Client: My target is a cell wall-binding protein from Gammaproteobacteria.

Target sequence: MKTYAFATLIASIFLLSGCTGEPSEQDIYTAMNKVVEQTNAIVKSIAGKDVPKDALRELKSVKKHDCVKVSDKSYKCNVTAIVDNEKRTAAVTLVKTDDGWQVVDK

Starting antibody Fv: VH: QVQLQQSGPRLVRPSQTLSLTCAISGDSIRSSQSAWNWIRQSPSRGLEWLGYTTFFLFWENDYAVSVKSRITVNPDTSRNQFTLQLNSVTPEDTALYYCARWDVASGIDYWGQGTLVTVSS VL: QSALTQPASVSGSPGQSITISCTGTSSDVVHLHTVSWYQQHPDKAPKVLLYYVSHRPSGVSSRFSGSKSGNTASLTISGLQAEDQADYHCSSLDKNLRTVFGGGTKLTVL

Structure prediction before any mutation:
């Protein structure tokens, strides 16, 4: 009987220690670039594929600094990004989903 | 149906801060496809874009060069509204002020009712 | 100086077609892919007529059409009606995604 209780406790601890890790720099870039690509796809669908690059949004780079866990699948990360040729340092919040990391406003 | 409802004082003394609020219904200020703008109109300047707040990748602001040193546009996510603060006003800031939604799929498609602000001693 | 130039006024008679131009005058706005057009009656907020040059929102009459050539966008109003008498504004996003307005055009229907 003690073996089942011990195994259940070990399995519970193992599940907790197996929680998702924080997003990598590439994960952050990929999640942020999904928003950029979705926005640009709307512009191209309306204005045509030949729309000039300066009418589109661009994420050139992301530098990850640190992340703090917010909830079970969510991290708030400080990043430096080059967006539309402007360098910005800000916090972004990411949630792990079945489709990968997604940017959220919390 | 998206609606933008403006509020704020109509008379401001020179050197004071002009403050206006725009309440949003029928949409979320957190919409990543939209930007939330302040625009003013006067006989001498026509329509003049002042600035916006948007949640694109993170909260972003941008402002017209002519007012950049004096303006702040802030989101208030808990009340689904955004504000204009324009410091150190002069009579040249007398105008009809609008808030407006810009959307990636439709441009500037919803406008508030307008607030005529007079800056006078 | 405005980066978008419109004629100050245009006029036409009922039933005619008129065109209002909007010309980009700086390197920041010369492509005009994001041009929008607005109608403004006295004491009213502007109302969008066209976006992305030629796209018409639901509820806007097909008498309003748009085009561009080079650094000039055009709003055409066919079958001119008395209620078309209003101010007309163009706007575009510049390369920094800031909104720029033209100076506006007063349309008089004779």
């Amino acid at each position: 009987m003690k073996t089942y209780a011990f195994a259940t406790l070990i399995a519970s601890i193992f599940l907790l220690s197996g929680c998702t890790g924080e997003p990598s720099e590439q994960d952050i870039y990929t999640a942020m670039n999904k928003v950029v690509e979705q926005t640009n796809a709307i512009v191209k669908s309306i204005a045509g594929k030949d729309v000039p690059k300066d009418a589109l949004r661009e994420l050139k780079s992301v530098k990850k600094h640190d992340c703090v866990k917010v909830s079970d699948k969510s991290y708030k990360c400080n990043v430096t990004a080059i967006v539309d040729n402007e360098k910005r340092t800000a916090a972004v919040t990411l949630v792990k989903t079945d489709d990968g990391w997604q940017v959220v406003d919390k | 149906q998206v609606q933008l409802q403006q509020s704020g004082p109509r008379l401001v003394r020179p050197s004071q801060t002009l403050s206006l609020t725009c309440a949003i219904s029928g949409d979320s200020i957190r919409s990543s496809q939209s930007a939330w703008n302040w625009i003013r109109q006067s006989p001498s300047r026509g329509l003049e874009w002042l600035g916006y707040t948007t949640f694109f990748l993170f909260w972003e602001n941008d402002y017209a060069v002519s007012v950049k040193s004096r303006i702040t546009v802030n989101p208030d996510t808990s009340r689904n509204q955004f504000t204009l603060q324009l410091n150190s006003v002069t009579p040249e800031d007398t105008a009809l002020y609008y808030c407006a939604r810009w959307d990636v799929a439709s441009g500037i498609d919803y406008w508030g009712q307008g607030t005529l602000v007079t800056v006078s001693s | 100086q405005s980066a978008l130039t419109q004629p100050a006024s245009v006029s036409g008679s009922p039933g005619q077609s008129i065109t209002i131009s909007c010309t980009g005058t700086s390197s920041d706005v010369v492509h005009l892919h994001t041009v929008s057009w607005y109608q403004q009656h006295p004491d009213k907020a502007p109302k969008v007529l066209l976006y992305y040059v030629s796209h018409r929102p639901s509820g806007v009459s097909s008498r309003f059409s748009g085009s561009k050539s080079g650094n000039t966008a055009s709003l055409t109003i066919s079958g001119l009606q008395a209620e078309d008498q209003a101010d007309y504004h163009c706007s575009s996003l510049d390369k920094n995604l800031r909104t720029v307005f033209g100076g506006g055009t007063k349309l008089t229907v004779l």

Consultant: Every structure I describe, and every gain, loss or neutral effect, is computed rather than measured.

Client: Numbering each chain sequentially, does VH F55->Y/L57->G/E60->R with VL L97->D improve binding to the target?

Consultant: No, predicted binding is far worse, so the starting design stays. There, VH F55 rests on target V104 and D105, VH L57 covers target M32, V35, V36 and V83, and VL L97 touches target R57, which forms a salt bridge with VH E60. The variant has no reliable pose. Glycine probably uncovers the hydrophobic patch, and arginine may repel target R57, but neither effect is isolated.

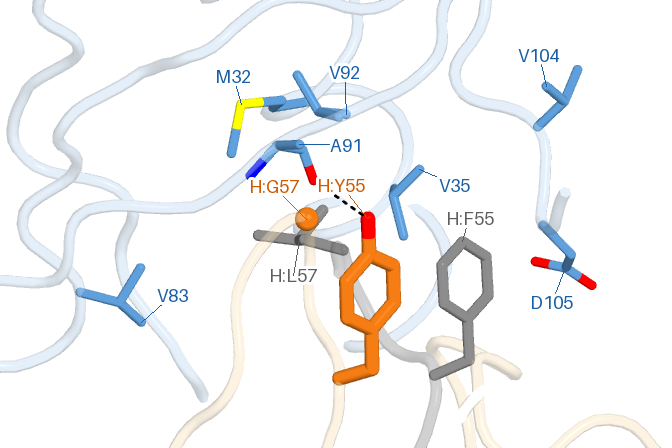
VH L57->G/F55->Y near target M32, V35, V83, V104 and D105, with old side chains gray, new ones orange and target residues blue. The close-ups each come from a single predicted structure, whose polar contacts are dashed; some don't hold up in repeat predictions, and the text doesn't count them.

Client: What happens to binding if we go with VH V104->I?

Consultant: It is predicted to be roughly unchanged, so valine stays. This CDR-H3 residue lies against T39 and I42 on a target helix. The longer isoleucine also reaches target V43, but that extra contact brings no evident benefit.

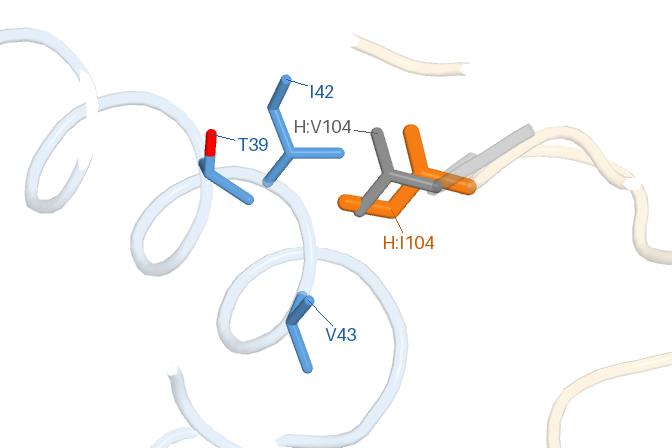
VH V104->I beside target T39, I42 and V43.

Client: What is the net effect of VH F58->L/V104->I with VL H31->D/H55->V?

Consultant: A net loss in predicted binding, so none is kept. In CDR-H2, VH L58 holds target R88 and A90 but loses the ring's contacts with M32 and V92. The new VL D31 and V55 only graze target P52 and I46, where the histidines sat snugly. Since VH V104->I is neutral alone, the smaller side chains are the likelier cause.

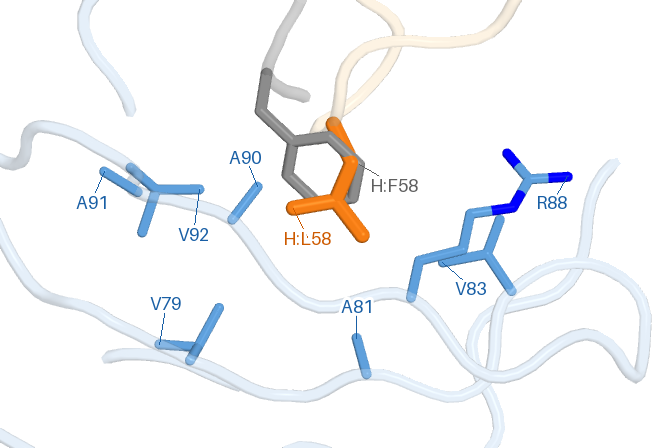
VH F58->L among target V79, A81, R88, A90 and V92.

Client: How would you characterise the impact of VL L97->R on the bound state?

Consultant: The modelled bound state is stabilised, making this the best design so far. The CDR-L3 leucine simply leans on target R57, whereas arginine hydrogen-bonds to the backbone of target D54 and L56. Those bonds seem to outweigh having a positive charge close to target R57. Elsewhere, VH F58 gains target V79 and A81, while VH L57 loses target V36 and VL H33 loses target V51.

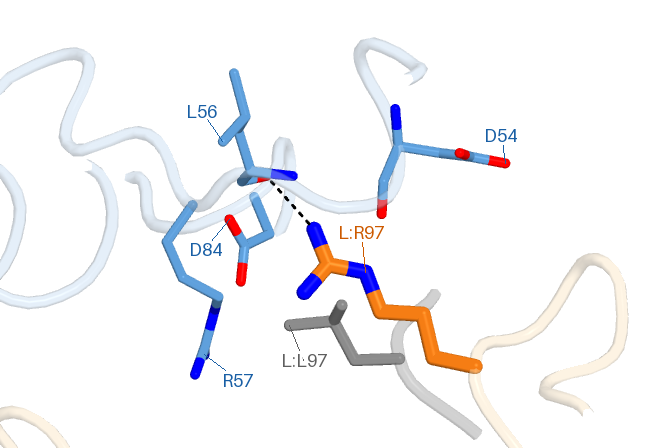
VL L97->R near target D54, L56, R57 and D84.

Client: Would ordering VH R30->S with VL H31->Y give me a better binder than I have now?

Consultant: Yes, a better predicted binder, and both replacements carry forward. In CDR-H1, VH R30 lies against target D105 and K106; serine hydrogen-bonds to D105 and removes a positive charge near that lysine. In CDR-L1, VL H31 hardly reaches target D54, while the longer tyrosine rests against it and forms a hydrogen bond. Either replacement could account for the gain.

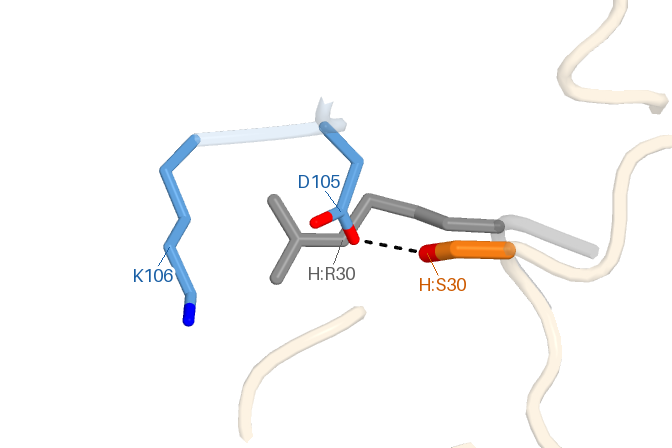
VH R30->S beside target D105 and K106.

Client: Does VH F58->M improve binding to the target?

Consultant: No, it makes predicted binding worse, so phenylalanine stays. Its ring sits between target M32, on a helix, and the strand residues V79, A81, R88, A90 and A91. Methionine retains only R88 and A90, and VL Y31 loses its hydrogen bond to target D54. Hydrophobicity alone seems insufficient: a broad, rigid ring probably fills this space better than a flexible chain.

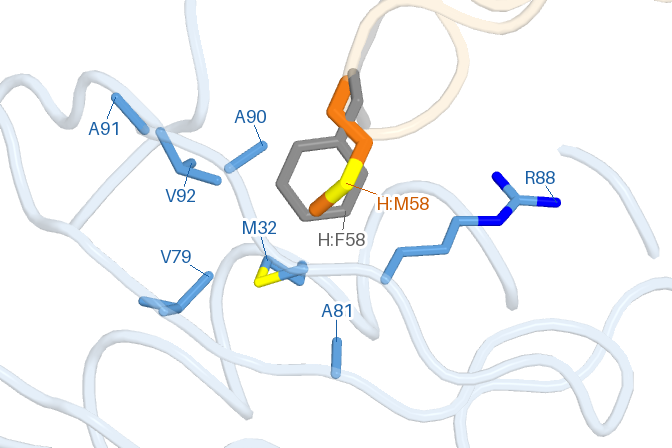
VH F58->M among target M32, V79, A81, R88 and A90.

Client: What happens if we go with VH Q33->I/F56->E?

Consultant: Predicted binding gets much weaker, and neither is kept. VH F56, in CDR-H2, covers target V35, V36, T39 and R57. Glutamate gains a salt bridge to R57 and a hydrogen bond to T39, but loses V36. VH I33 also fits target I42 more loosely than glutamine did. The new polar bonds may not repay the cost of placing a charge on a largely hydrophobic surface.

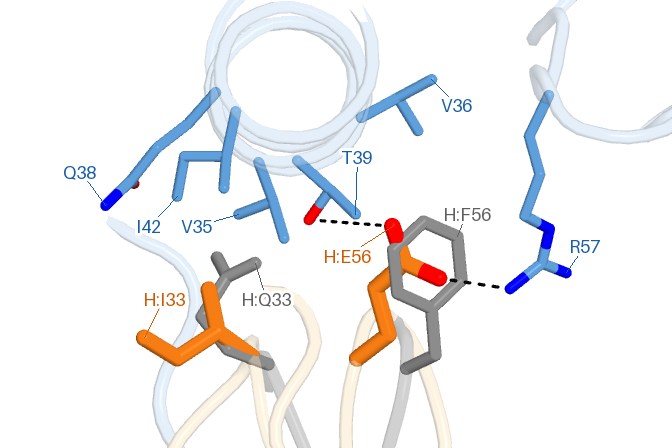
VH F56->E/Q33->I near target V35, V36, T39, I42 and R57.

Client: What is the net effect of altering the best design so far with VH F58->K and VL R97->N?

Consultant: A large net loss in computed binding, so both are dropped. No dependable pose emerges, so I can only reason from the old contacts. Lysine would bring a charge into the ring's hydrophobic site beside target R88. The shorter, neutral asparagine would forfeit VL R97's salt bridge to target D84, and perhaps its bond to the target L56 backbone.

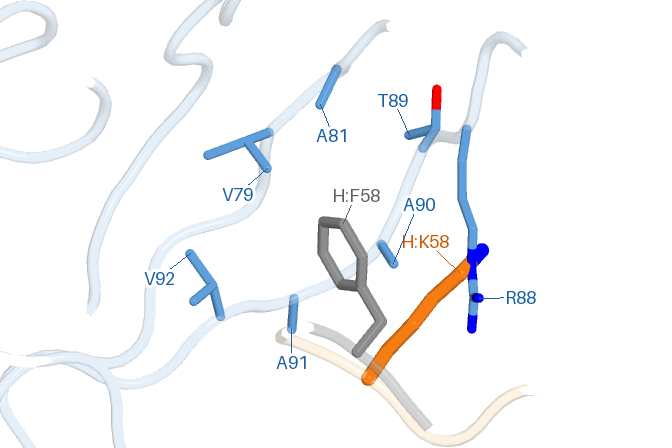
VH F58->K laid onto the earlier design's pose, near target V79, A81, R88 and A90.

Client: How would you characterise the impact of VH F56->S?

Consultant: The bound state is predicted to be destabilised, so the ring stays. Serine hydrogen-bonds to target R57 but abandons V35, V36 and T39, and nearby VH F58 loses target V79, A81 and A91. This step isolates the position and suggests that covering the helix matters more than adding a polar bond.

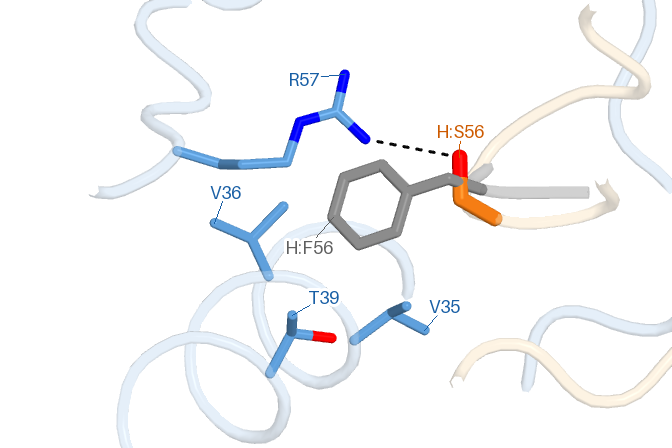
VH F56->S beside target V35, V36, T39 and R57.

Client: Would ordering VH L57->R/F58->L give me a better binder?

Consultant: No, it is expected to be far worse, and neither is kept. Arginine leaves the patch of target M32, V35 and V83, merely brushing A90 and A91. VH L58 now touches target M32 and V83 but loses most of the ring's strand contacts. The pose shifts, breaking the salt bridge between VH E60 and target R57, perhaps because the patch cannot accommodate a charge.

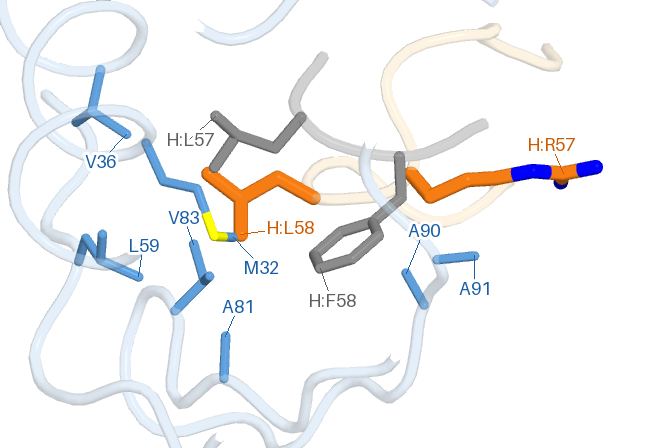
VH F58->L/L57->R among target M32, V36, V83, A90 and A91.

Client: Does VH F56->R/A105->L with VL Y51->R/Y52->F improve binding?

Consultant: No, modelled binding is far worse, so the design stays as it is. VH R56 gives up the ring's helix contacts and puts a like charge beside target R57. At framework position VL 51, arginine nearly loses the tyrosine's contact with target I46. These losses probably dominate, since VH L105 fits target I42 and I46 more closely than alanine, and VL F52 retains target V43, I46 and A47.

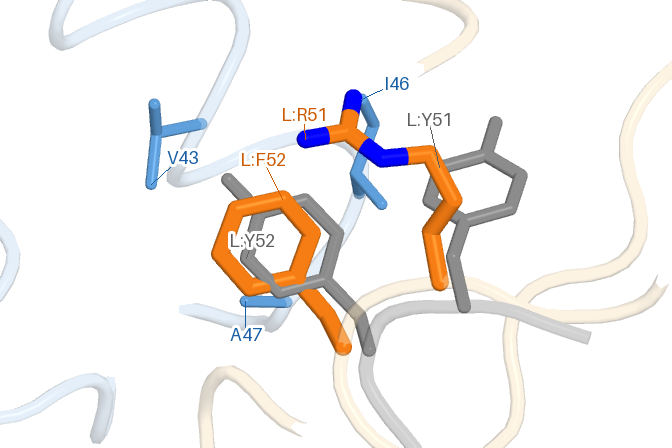
VL Y52->F/Y51->R beside target V43, I46 and A47.

Client: What happens to binding with VH S30->Q/F56->I/V104->F and VL Y31->G?

Consultant: It is predicted to get much weaker, so none carries forward. VH Q30 loses the hydrogen bond to target D105, and VL G31 has no side chain to reach target D54. VH I56, though hydrophobic, only skims the surface the ring covered, while VH F104 trades target I42 for T39. Several contacts weaken together, so the blame cannot be divided.

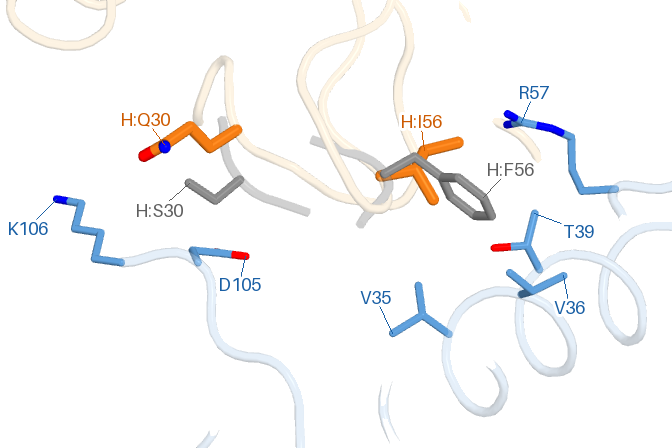
VH F56->I/S30->Q near target V35, T39, R57, D105 and K106.

Client: What is the net effect of VH S32->D/F55->I/F56->V with VL Y51->F?

Consultant: A large predicted loss in binding, and none is kept. VH I55 loses target V104 and D105, VH V56 scarcely reaches target V35 and R57, and VH S30 loses its hydrogen bond. Meanwhile VH D32 sits closer against target V35 and VL F51 keeps target I46. The likeliest explanation is that short, branched side chains cannot span the distance the CDR-H2 rings do.

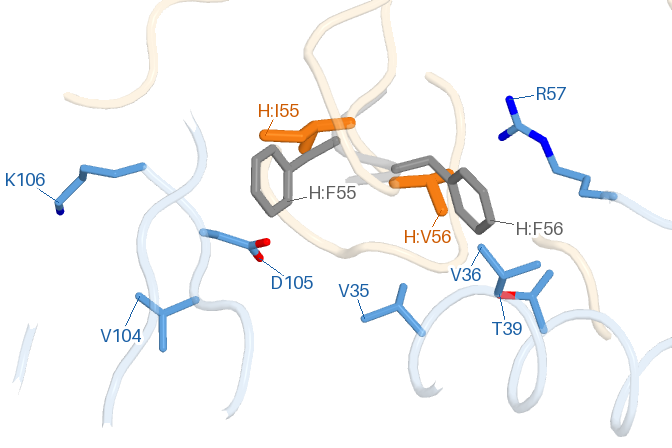
VH F56->V/F55->I near target V35, R57, V104, D105 and K106.

Client: How does VH F55->L with VL Y31->N affect the bound state?

Consultant: The computed bound state is destabilised, so both aromatics stay. VH L55 keeps target D105 but loses target V104, and VL N31 makes only glancing contact with target D54, without the tyrosine's hydrogen bond. The bond from VH S30 to target D105 also goes. Shorter reach at either position could be responsible.

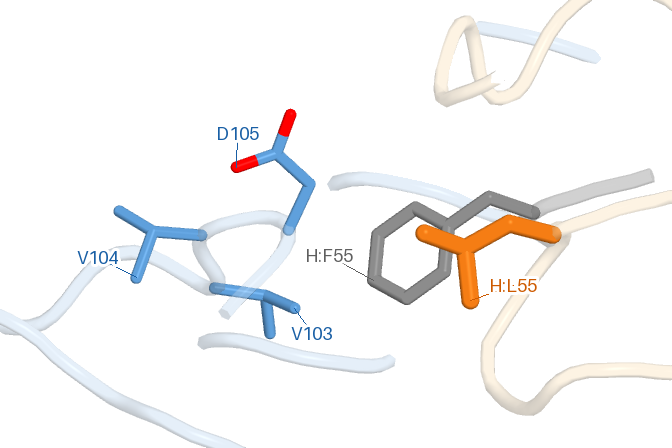
VH F55->L beside target V103, V104 and D105.

Client: Would ordering VH S30->D/F56->Q with VL Y31->K/Y51->M give me a better binder?

Consultant: No, a far worse one by prediction, so these are dropped. VH D30 sets a negative charge against target D105, and VH Q56 exchanges the ring's packing for a hydrogen bond to target R57, much as serine does. VL K31 hardly meets target D54 despite their opposite charges, and VL M51 lets go of target I46. Each could contribute.

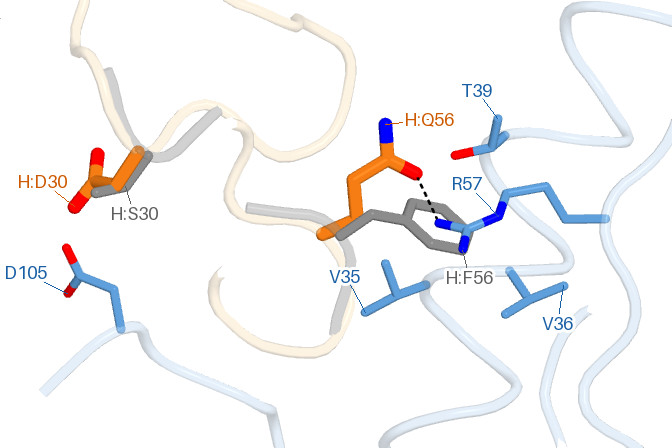
VH F56->Q/S30->D near target V35, V36, T39, R57 and D105.

Client: Does VH S32->D/L57->I/E60->Y with VL H33->F improve binding?

Consultant: Yes, predicted binding improves, and this becomes the best design so far. In CDR-L1, VL F33 keeps the histidine's contacts with target P52 and A55 and adds V43, A47 and V51, a nonpolar cluster that should suit phenylalanine. VH Y60 rests on target R88, giving up the salt bridge to target R57. VH I57 keeps target M32 and V35 but not V83, and VH D32 settles against target V35.

Elsewhere, VL K95 gains a salt bridge to target D54 as VL Y31 loses its bond to that side chain, and VL Y51 leaves target I46. The new VL ring is a plausible source of the gain, but no step isolates it.

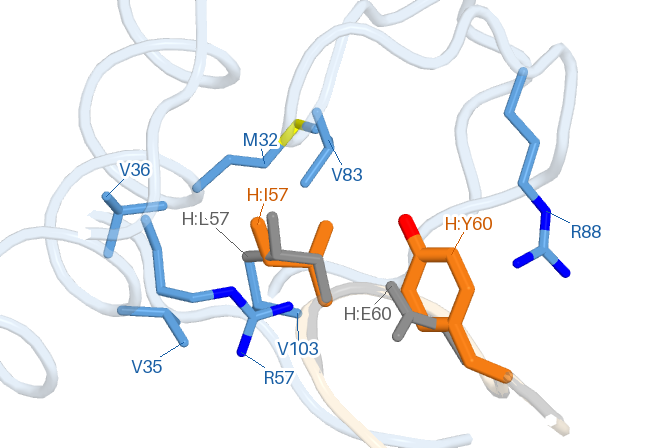
VH L57->I/E60->Y among target M32, V35, R57, V83 and R88.

Client: What happens to binding if we go with VL K95->L?

Consultant: Nothing really; predicted binding is roughly unchanged, so lysine stays. This CDR-L3 replacement removes the salt bridge to target D54, and leucine makes no lasting contact of its own. The contacts do not explain why that costs so little, though salt bridges often only just repay the cost of shedding water.

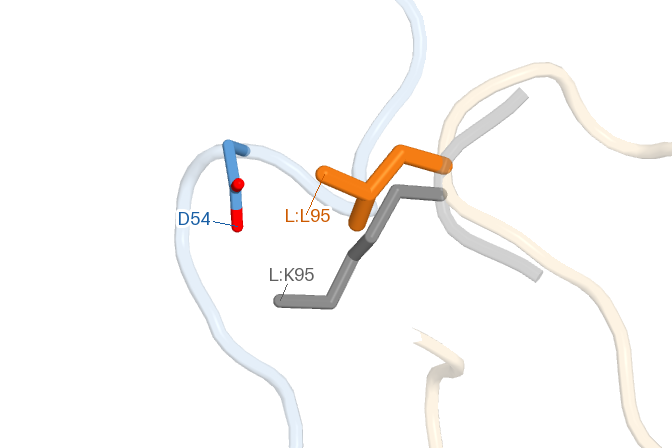
VL K95->L beside target D54.

Client: Which design ranks best overall?

Consultant: The one carrying VH R30->S/S32->D/L57->I/E60->Y and VL H31->Y/H33->F/L97->R. It is predicted to bind far better than the start, with a confidently modelled interface.

Its sequence: VH: QVQLQQSGPRLVRPSQTLSLTCAISGDSISSDQSAWNWIRQSPSRGLEWLGYTTFFIFWYNDYAVSVKSRITVNPDTSRNQFTLQLNSVTPEDTALYYCARWDVASGIDYWGQGTLVTVSS VL: QSALTQPASVSGSPGQSITISCTGTSSDVVYLFTVSWYQQHPDKAPKVLLYYVSHRPSGVSSRFSGSKSGNTASLTISGLQAEDQADYHCSSLDKNRRTVFGGGTKLTVL

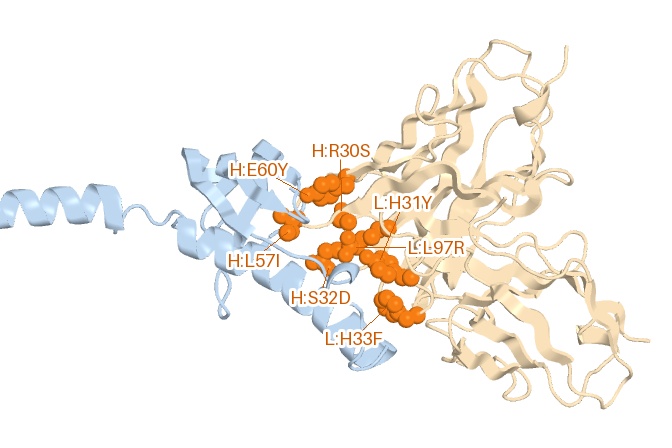
The whole final complex, with the target pale blue, the binder pale orange and side chains that differ from the start as orange spheres.

Client: What does this target want from a binder?

Consultant: The predictions favour a hydrophobic, aromatic CDR-H2. The firmest evidence is for VH F56, over target V35, V36 and T39, and VH F58, between target M32 and the strands, since a lone replacement of either ranks worse. Combined steps also point to phenylalanine at VH 55 and to leucine or isoleucine at VH 57.

Around that core, they favour VL R97 bonding to the target backbone near L56. With less certainty about individual credit, they also favour VH S30 at target D105, VL Y31 at target D54, and VL F33 in the nonpolar cluster around target V51. VH 104 tolerates isoleucine, and VL 95 tolerates leucine.

They argue against shrinking the CDR-H2 rings, putting charges at VH 56 to 58, or giving up that hydrophobic cover for a hydrogen bond or salt bridge.